Biochemist: A phenylalanine sits beside a leucine in a loop of this target, a PaaI family thioesterase from a Solirubrobacterales bacterium, offering a binder an oily patch.

The target sequence is: MALVHHELCFGCGRTNLFGLLLELEASRPGGLTGRCFLKQDHQGPERGTAHDGVISAAVSDAMALACGPGAMARELHVELLGTAPVGTFLEIEAELAQGGEPSQPDAGELIQAVATASAEGRLVARARGVYGLPEPG

The starting minibinder is: NSYYRSPEAAVEELVEVTEEVIREAGLSPEVARNLRMNVEKVQRRGREGEDISPEAFIAEVEELIRQLRRLLEEYRQ

Here is the predicted structure of the unmutated complex.
Amino acid sequence: MALVHHELCFGCGRTNLFGLLLELEASRPGGLTGRCFLKQDHQGPERGTAHDGVISAAVSDAMALACGPGAMARELHVELLGTAPVGTFLEIEAELAQGGEPSQPDAGELIQAVATASAEGRLVARARGVYGLPEPG
Amino acid sequence: NSYYRSPEAAVEELVEVTEEVIREAGLSPEVARNLRMNVEKVQRRGREGEDISPEAFIAEVEELIRQLRRLLEEYRQ
């Protein structure tokens, strides 16, 4: 399972220093766990707290990686339940909605995933997404 | 671990690790240029006294260093 989209991905790109540098690992069949350090550049309208779009990007990126290579979001639903201060780690859990070990999806097949984001032990967001793969060329 | 380092020391280490990554990880010219530009921006923040405490700045730079060292370690294996 690929745990990085590419070097400059805002979510998981390993050389995009102003991105999230999302660090993920397999936790269970069909599931990923990880974290990213929320930086000053990630602030939203309230000083000192992460932008809700940053929280959304973190969970979306993790769900896409859980779905597998080439997965692209078709729908993203994020419920914002709290705030996360910058200067701390955002903790992410993501997994396939059906559970179990993922099989390789056929081209065009829709896959569902869910995720949570937490800061300092508090739930900040709960998400679900629908992902698809493009047809092979 | 650099908890007690000055902002200058943290940035110096970041620059050093960045050049190791560029030298060893086979980054494309575009990716390498982008990485150097990001590091230069961090250097300017350290010199200009951004509206951020020295401790918070150092913590951010330490995380950047940790992630680049992680990448370097994976490439070397």

Structural biologist: Every structure and binding outcome here is computed, not measured. The binder's second and third helices meet that pair, the target's L17 and F18. Around them lie the target's R14 and T15 in the loop, E23 and F37 on strands, and K39, Q40 and D41.

Biochemist: Taking that design as the baseline, what does the binder edit L35D do?

Structural biologist: It is expected to reduce affinity sharply. L35, on helix 2, rests against the target's T15 and L17, and the variant has no reliable pose. Burying a carboxylate there probably costs too much lost hydration.

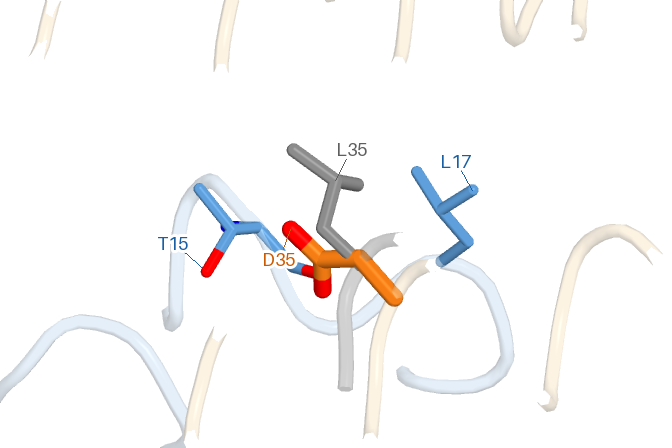
L35D near the target's T15 and L17, with the old side chain gray, the new one orange and target residues blue. Here and below, any dashes link polar atoms that lie close in one sampled model; the text follows the consensus of the predictions, so the two can differ.

Biochemist: What about A56D+L64M, on helix 3?

Structural biologist: This pair is expected to enhance affinity and becomes the baseline. L64 touches only the target's L17, whereas the longer, flexible methionine also reaches F18 and K39. D56 just grazes the target's Q40. Broader nonpolar contact may explain the gain, but neither edit is tested alone.

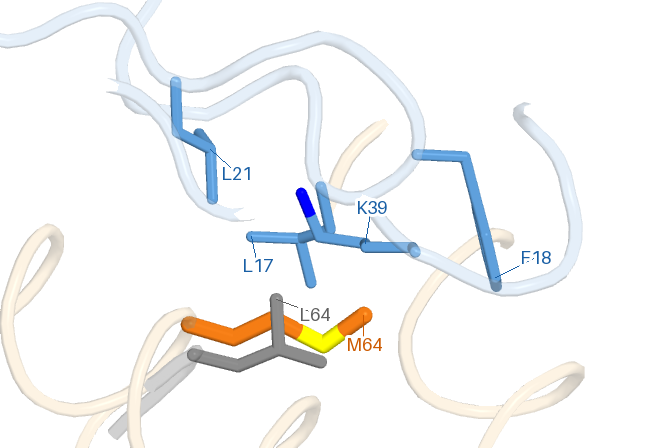
L64M with the target's L17, F18, L21 and K39.

Biochemist: And Y4F+E60Y?

Structural biologist: A large reduction in affinity is expected. Y4 has no steady contact, but E60, on helix 3, lies against the target's F37 and K39 and hydrogen-bonds to the backbone of Q40. No dependable pose emerges, and I suspect the tyrosine.

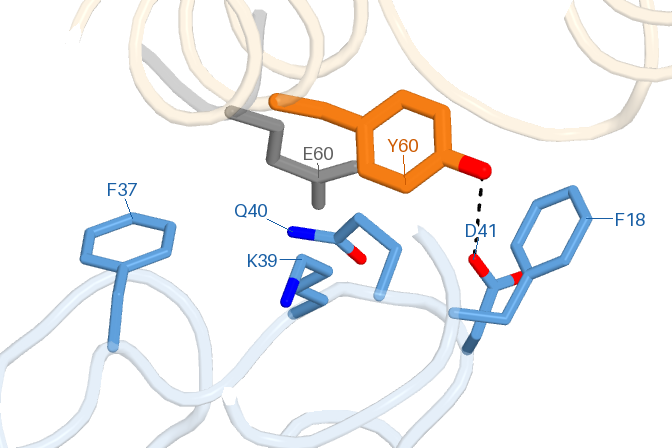
E60Y with the target's F37, K39, Q40 and D41.

Biochemist: How does L14K+E60L fare?

Structural biologist: It too is expected to reduce affinity greatly, and its placement is uncertain. Leucine cannot make E60's hydrogen bond, while lysine puts a charge on helix 1 where L14 brushes the target's L17. Either could be responsible.

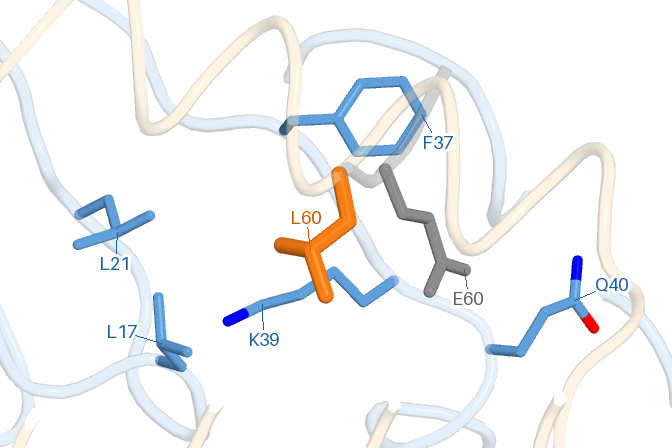
E60L with the target's F37, K39 and Q40.

Biochemist: What happens with Q67F?

Structural biologist: Predicted affinity falls steeply. Q67, on helix 3, touches the target's L21 and hydrogen-bonds to E23. The ring touches both but cannot donate that bond, so the target's carboxylate probably misses a polar partner.

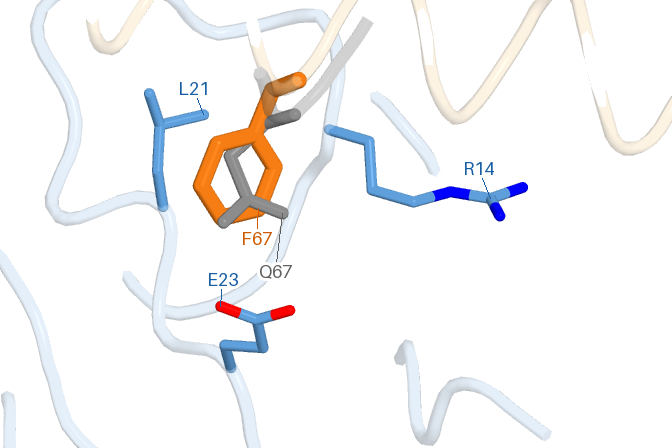
Q67F with the target's R14, L21 and E23.

Biochemist: And L35H+M64I?

Structural biologist: Expect a large reduction in affinity. Both positions face the target's L17, and no convincing pose remains. Histidine is more polar than leucine, and branched isoleucine lacks methionine's reach, but their effects cannot be separated.

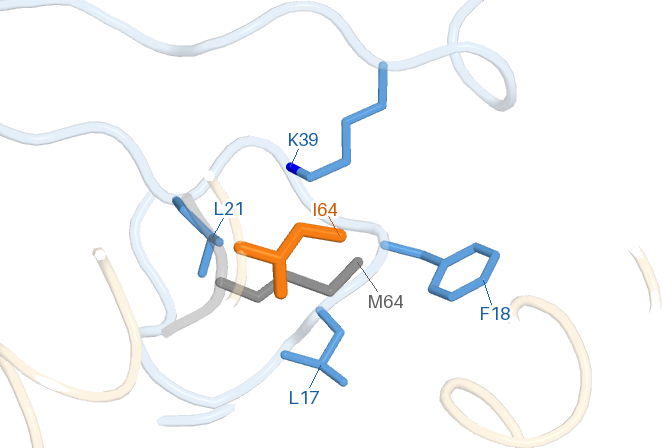
M64I with the target's L17, F18, L21 and K39.

Biochemist: What comes of E60Y+Q67V?

Structural biologist: The pair is expected to reduce affinity strongly. Y60 hydrogen-bonds to the target's D41, giving up the Q40 backbone and F37. V67 touches the target's R14 and L21 but loses the bond to E23. The new contacts apparently do not make up for the old.

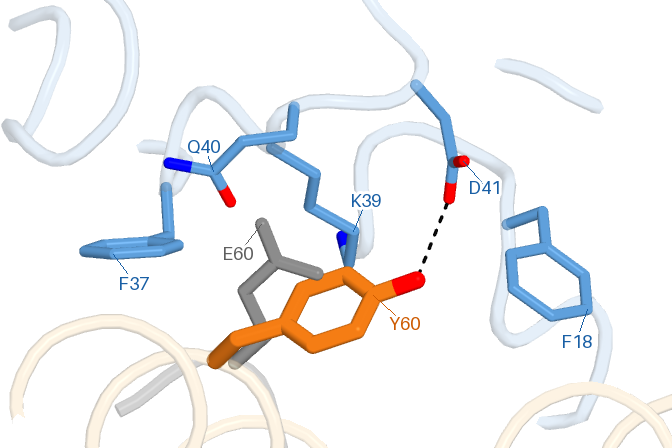
E60Y with the target's F37, K39, Q40 and D41.

Biochemist: What does V42L do?

Structural biologist: It is expected to enhance affinity, and it joins the baseline. Both side chains meet the target's F18 from helix 2, while the binder's M64 now loses that ring and L68 loses the target's T15. Leucine may cover the ring better, though the contacts alone do not explain the gain.

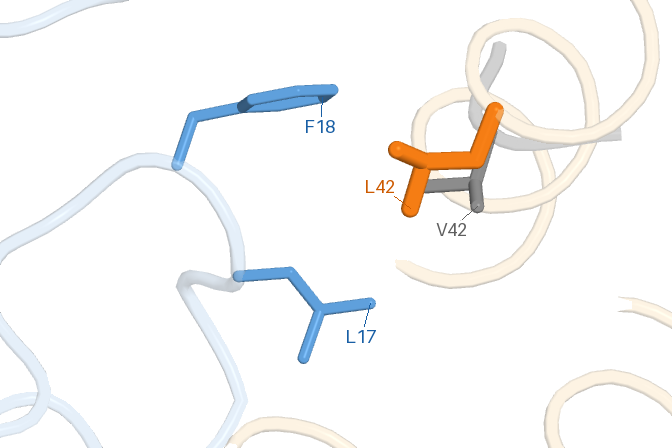
V42L with the target's L17 and F18.

Biochemist: How about R45M+E60Y?

Structural biologist: Affinity is expected to drop greatly. R45, on helix 2, lies on the target's F18 and forms a salt bridge with D41. Methionine cannot keep that bridge, E60 is replaced too, and the variant finds no reliable pose.

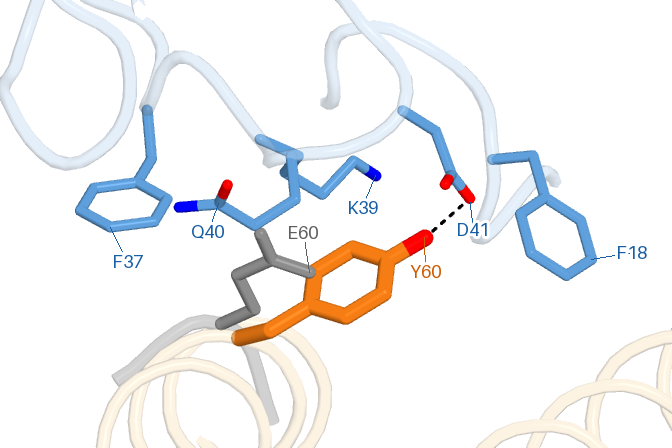
E60Y with the target's F18, Q40 and D41.

Biochemist: And R45M+E74Y?

Structural biologist: That is expected to reduce affinity, though less severely. M45 keeps the target's F18, and the binder's K41 takes over the bridge to the target's D41. Y74, on helix 3, loses E74's bridge to the target's R14 and only skims M1. Losing the original charge pairs plausibly accounts for the cost.

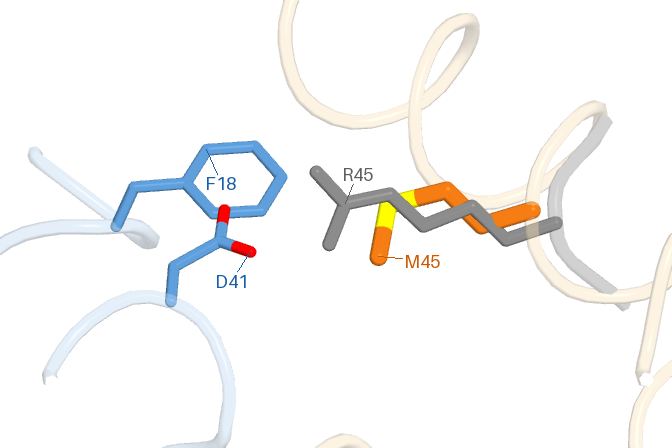
R45M with the target's F18 and D41.

Biochemist: What about I52M+E60Y?

Structural biologist: A steep reduction in affinity is predicted. The binder's loop residue I52 and its E60 both touch the target's Q40, so the edits disturb the same spot. The model cannot place this variant with confidence.

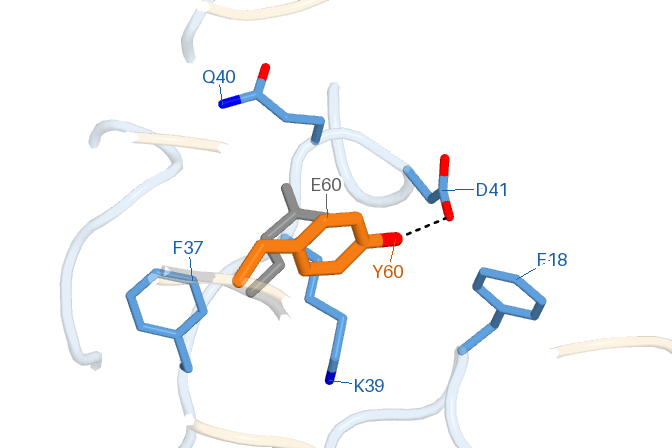
E60Y with the target's K39, Q40 and D41.

Biochemist: And E60Y+L71Q?

Structural biologist: Again, affinity is expected to be much reduced, with no trustworthy pose. L71, on helix 3, leans on the target's R14. Glutamine may suit arginine's nonpolar stem less well, but the accompanying tyrosine obscures its effect.

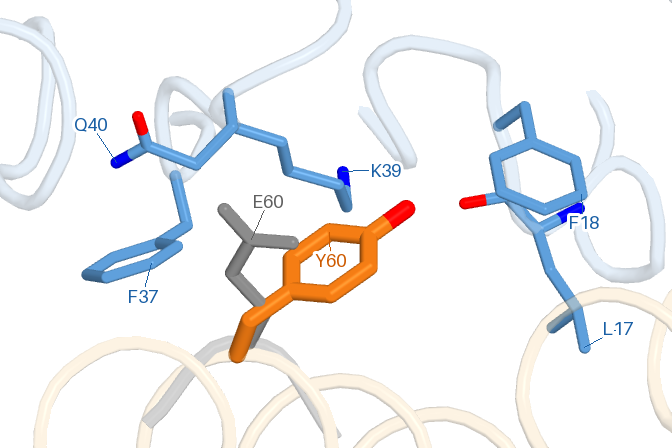
E60Y, with the variant laid onto the earlier design's pose, near the target's F37, K39 and Q40.

Biochemist: How does E30V+I52V compare?

Structural biologist: It is expected to leave affinity about unchanged, so the baseline stays. Position 30, on helix 2, has no steady contact either way, and the smaller V52 still reaches the target's Q40.

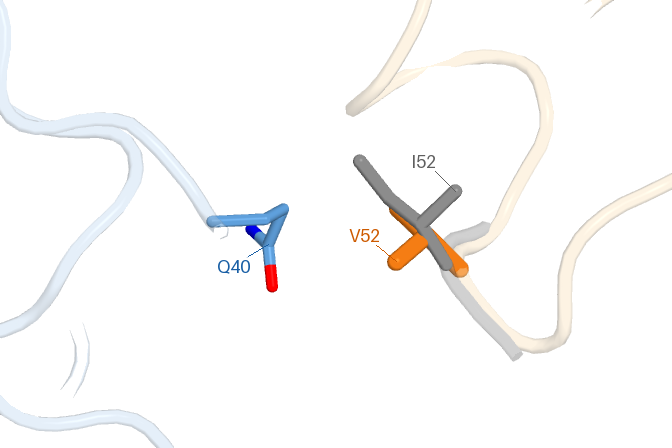
I52V with the target's Q40.

Biochemist: What of E60Y+Q67Y?

Structural biologist: These are expected to reduce affinity markedly, and the pose is unresolved. Bulky rings replace the side chains that hydrogen-bond to the target's Q40 and E23. Tyrosine can hydrogen-bond too, but its hydroxyl probably lands in the wrong place.

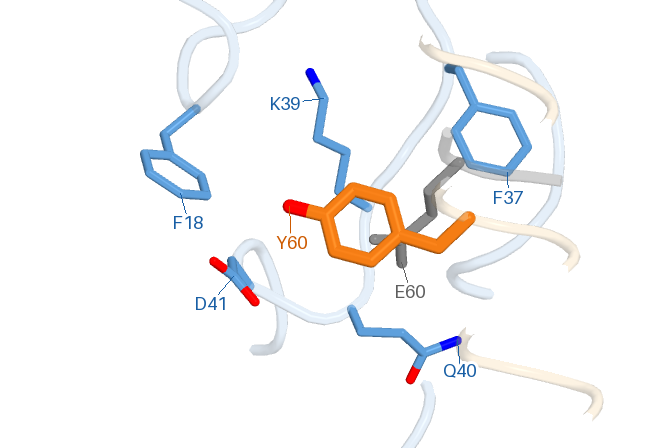
E60Y with the target's F37, K39 and Q40.

Biochemist: And K41Q+R70A?

Structural biologist: Predicted affinity hardly moves, and the edits are not kept. The binder's Q41, on helix 2, touches the target's F18 as lysine does. A70, on helix 3, loses a salt bridge to the target's E23 but also sheds a like charge near R14. Those effects may cancel, helped by new hydrogen bonds from the binder's N38 and Q67 to the target's backbone.

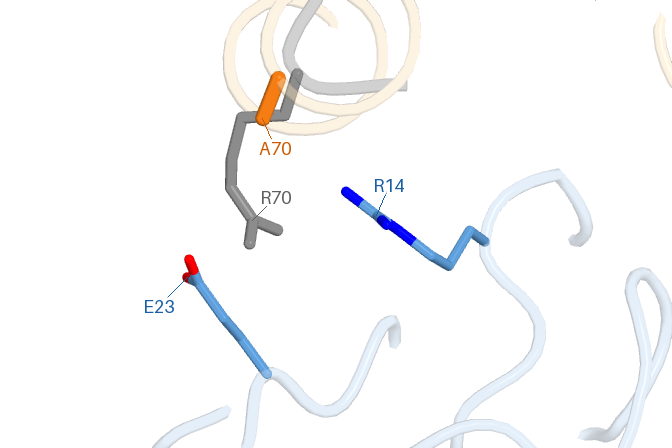
R70A with the target's R14 and E23.

Biochemist: What does K41E+E60D do?

Structural biologist: It is expected to enhance affinity and becomes the baseline. The binder's E41 still touches the target's F18. The shorter D60 lets go of the target's F37 but retains K39 and the Q40 backbone bond. The binder's D56 now settles against Q40, and its N38 hydrogen-bonds to the backbone of the target's L17. The fit may be closer, though neither edit can take sole credit.

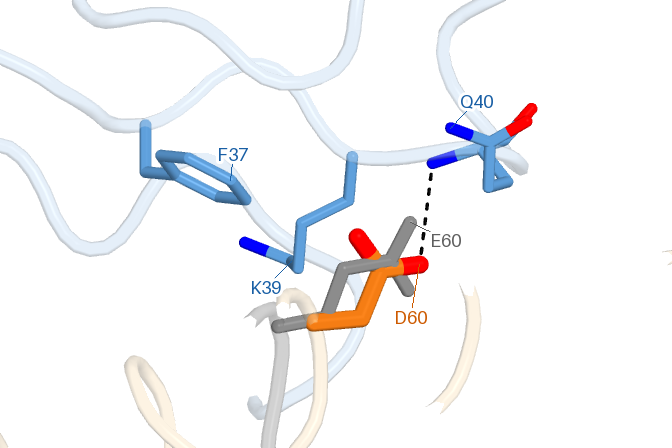
E60D with the target's F37, K39 and Q40.

Biochemist: And D60E+E74L?

Structural biologist: A large reduction in affinity is expected. E60 regains the target's F37 and keeps the backbone bond, but the binder's L27, D56 and A59 lose contacts. L74 forfeits the bridge to the target's R14 and merely brushes A2. Since earlier baselines tolerate E60, the lost bridge is a likely contributor.

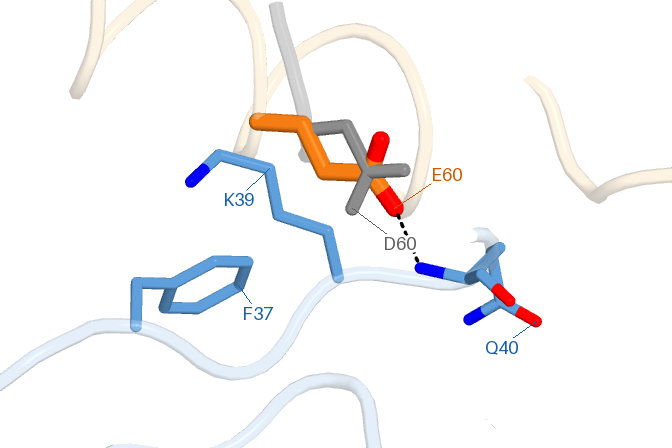
D60E with the target's F37, K39 and Q40.

Biochemist: Which design comes out best overall?

Structural biologist: The one carrying K41E+V42L+A56D+E60D+L64M. It is expected to enhance affinity greatly over the start, and its modelled interface is confident.

Its sequence is: NSYYRSPEAAVEELVEVTEEVIREAGLSPEVARNLRMNVEELQRRGREGEDISPEDFIADVEEMIRQLRRLLEEYRQ

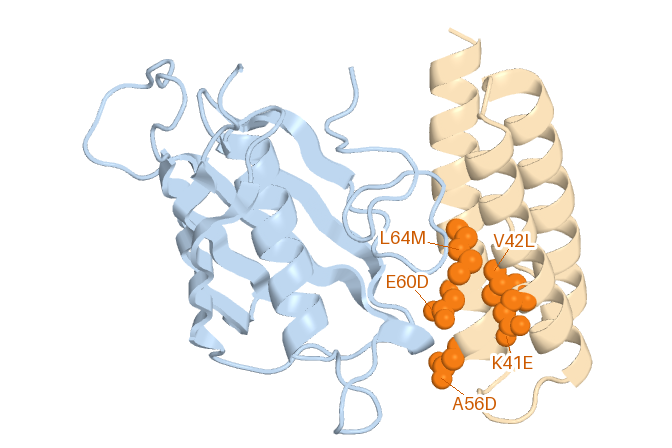
The final complex, with the target pale blue, the binder pale orange and side chains that differ from the start as orange spheres.

Biochemist: So what does this target want from a binder?

Structural biologist: The predictions favor nonpolar side chains around the target's L17 and F18: leucine at binder positions 35 and 42, and methionine at 64. Around that patch they favor polar partners: an acid at 60 for the target's Q40 backbone, with aspartate in the best design, glutamine at 67 for E23, arginine at 45 for D41 and glutamate at 74 for R14. Positions 30, 41, 52 and 70 appear more forgiving.

They disfavor aspartate at 35 and phenylalanine at 67. Variants with tyrosine or leucine at 60, or without the acid at 74, also fare poorly, although those edits always come paired with another. Avoid trading a well-placed hydrogen bond or salt bridge for nonpolar bulk.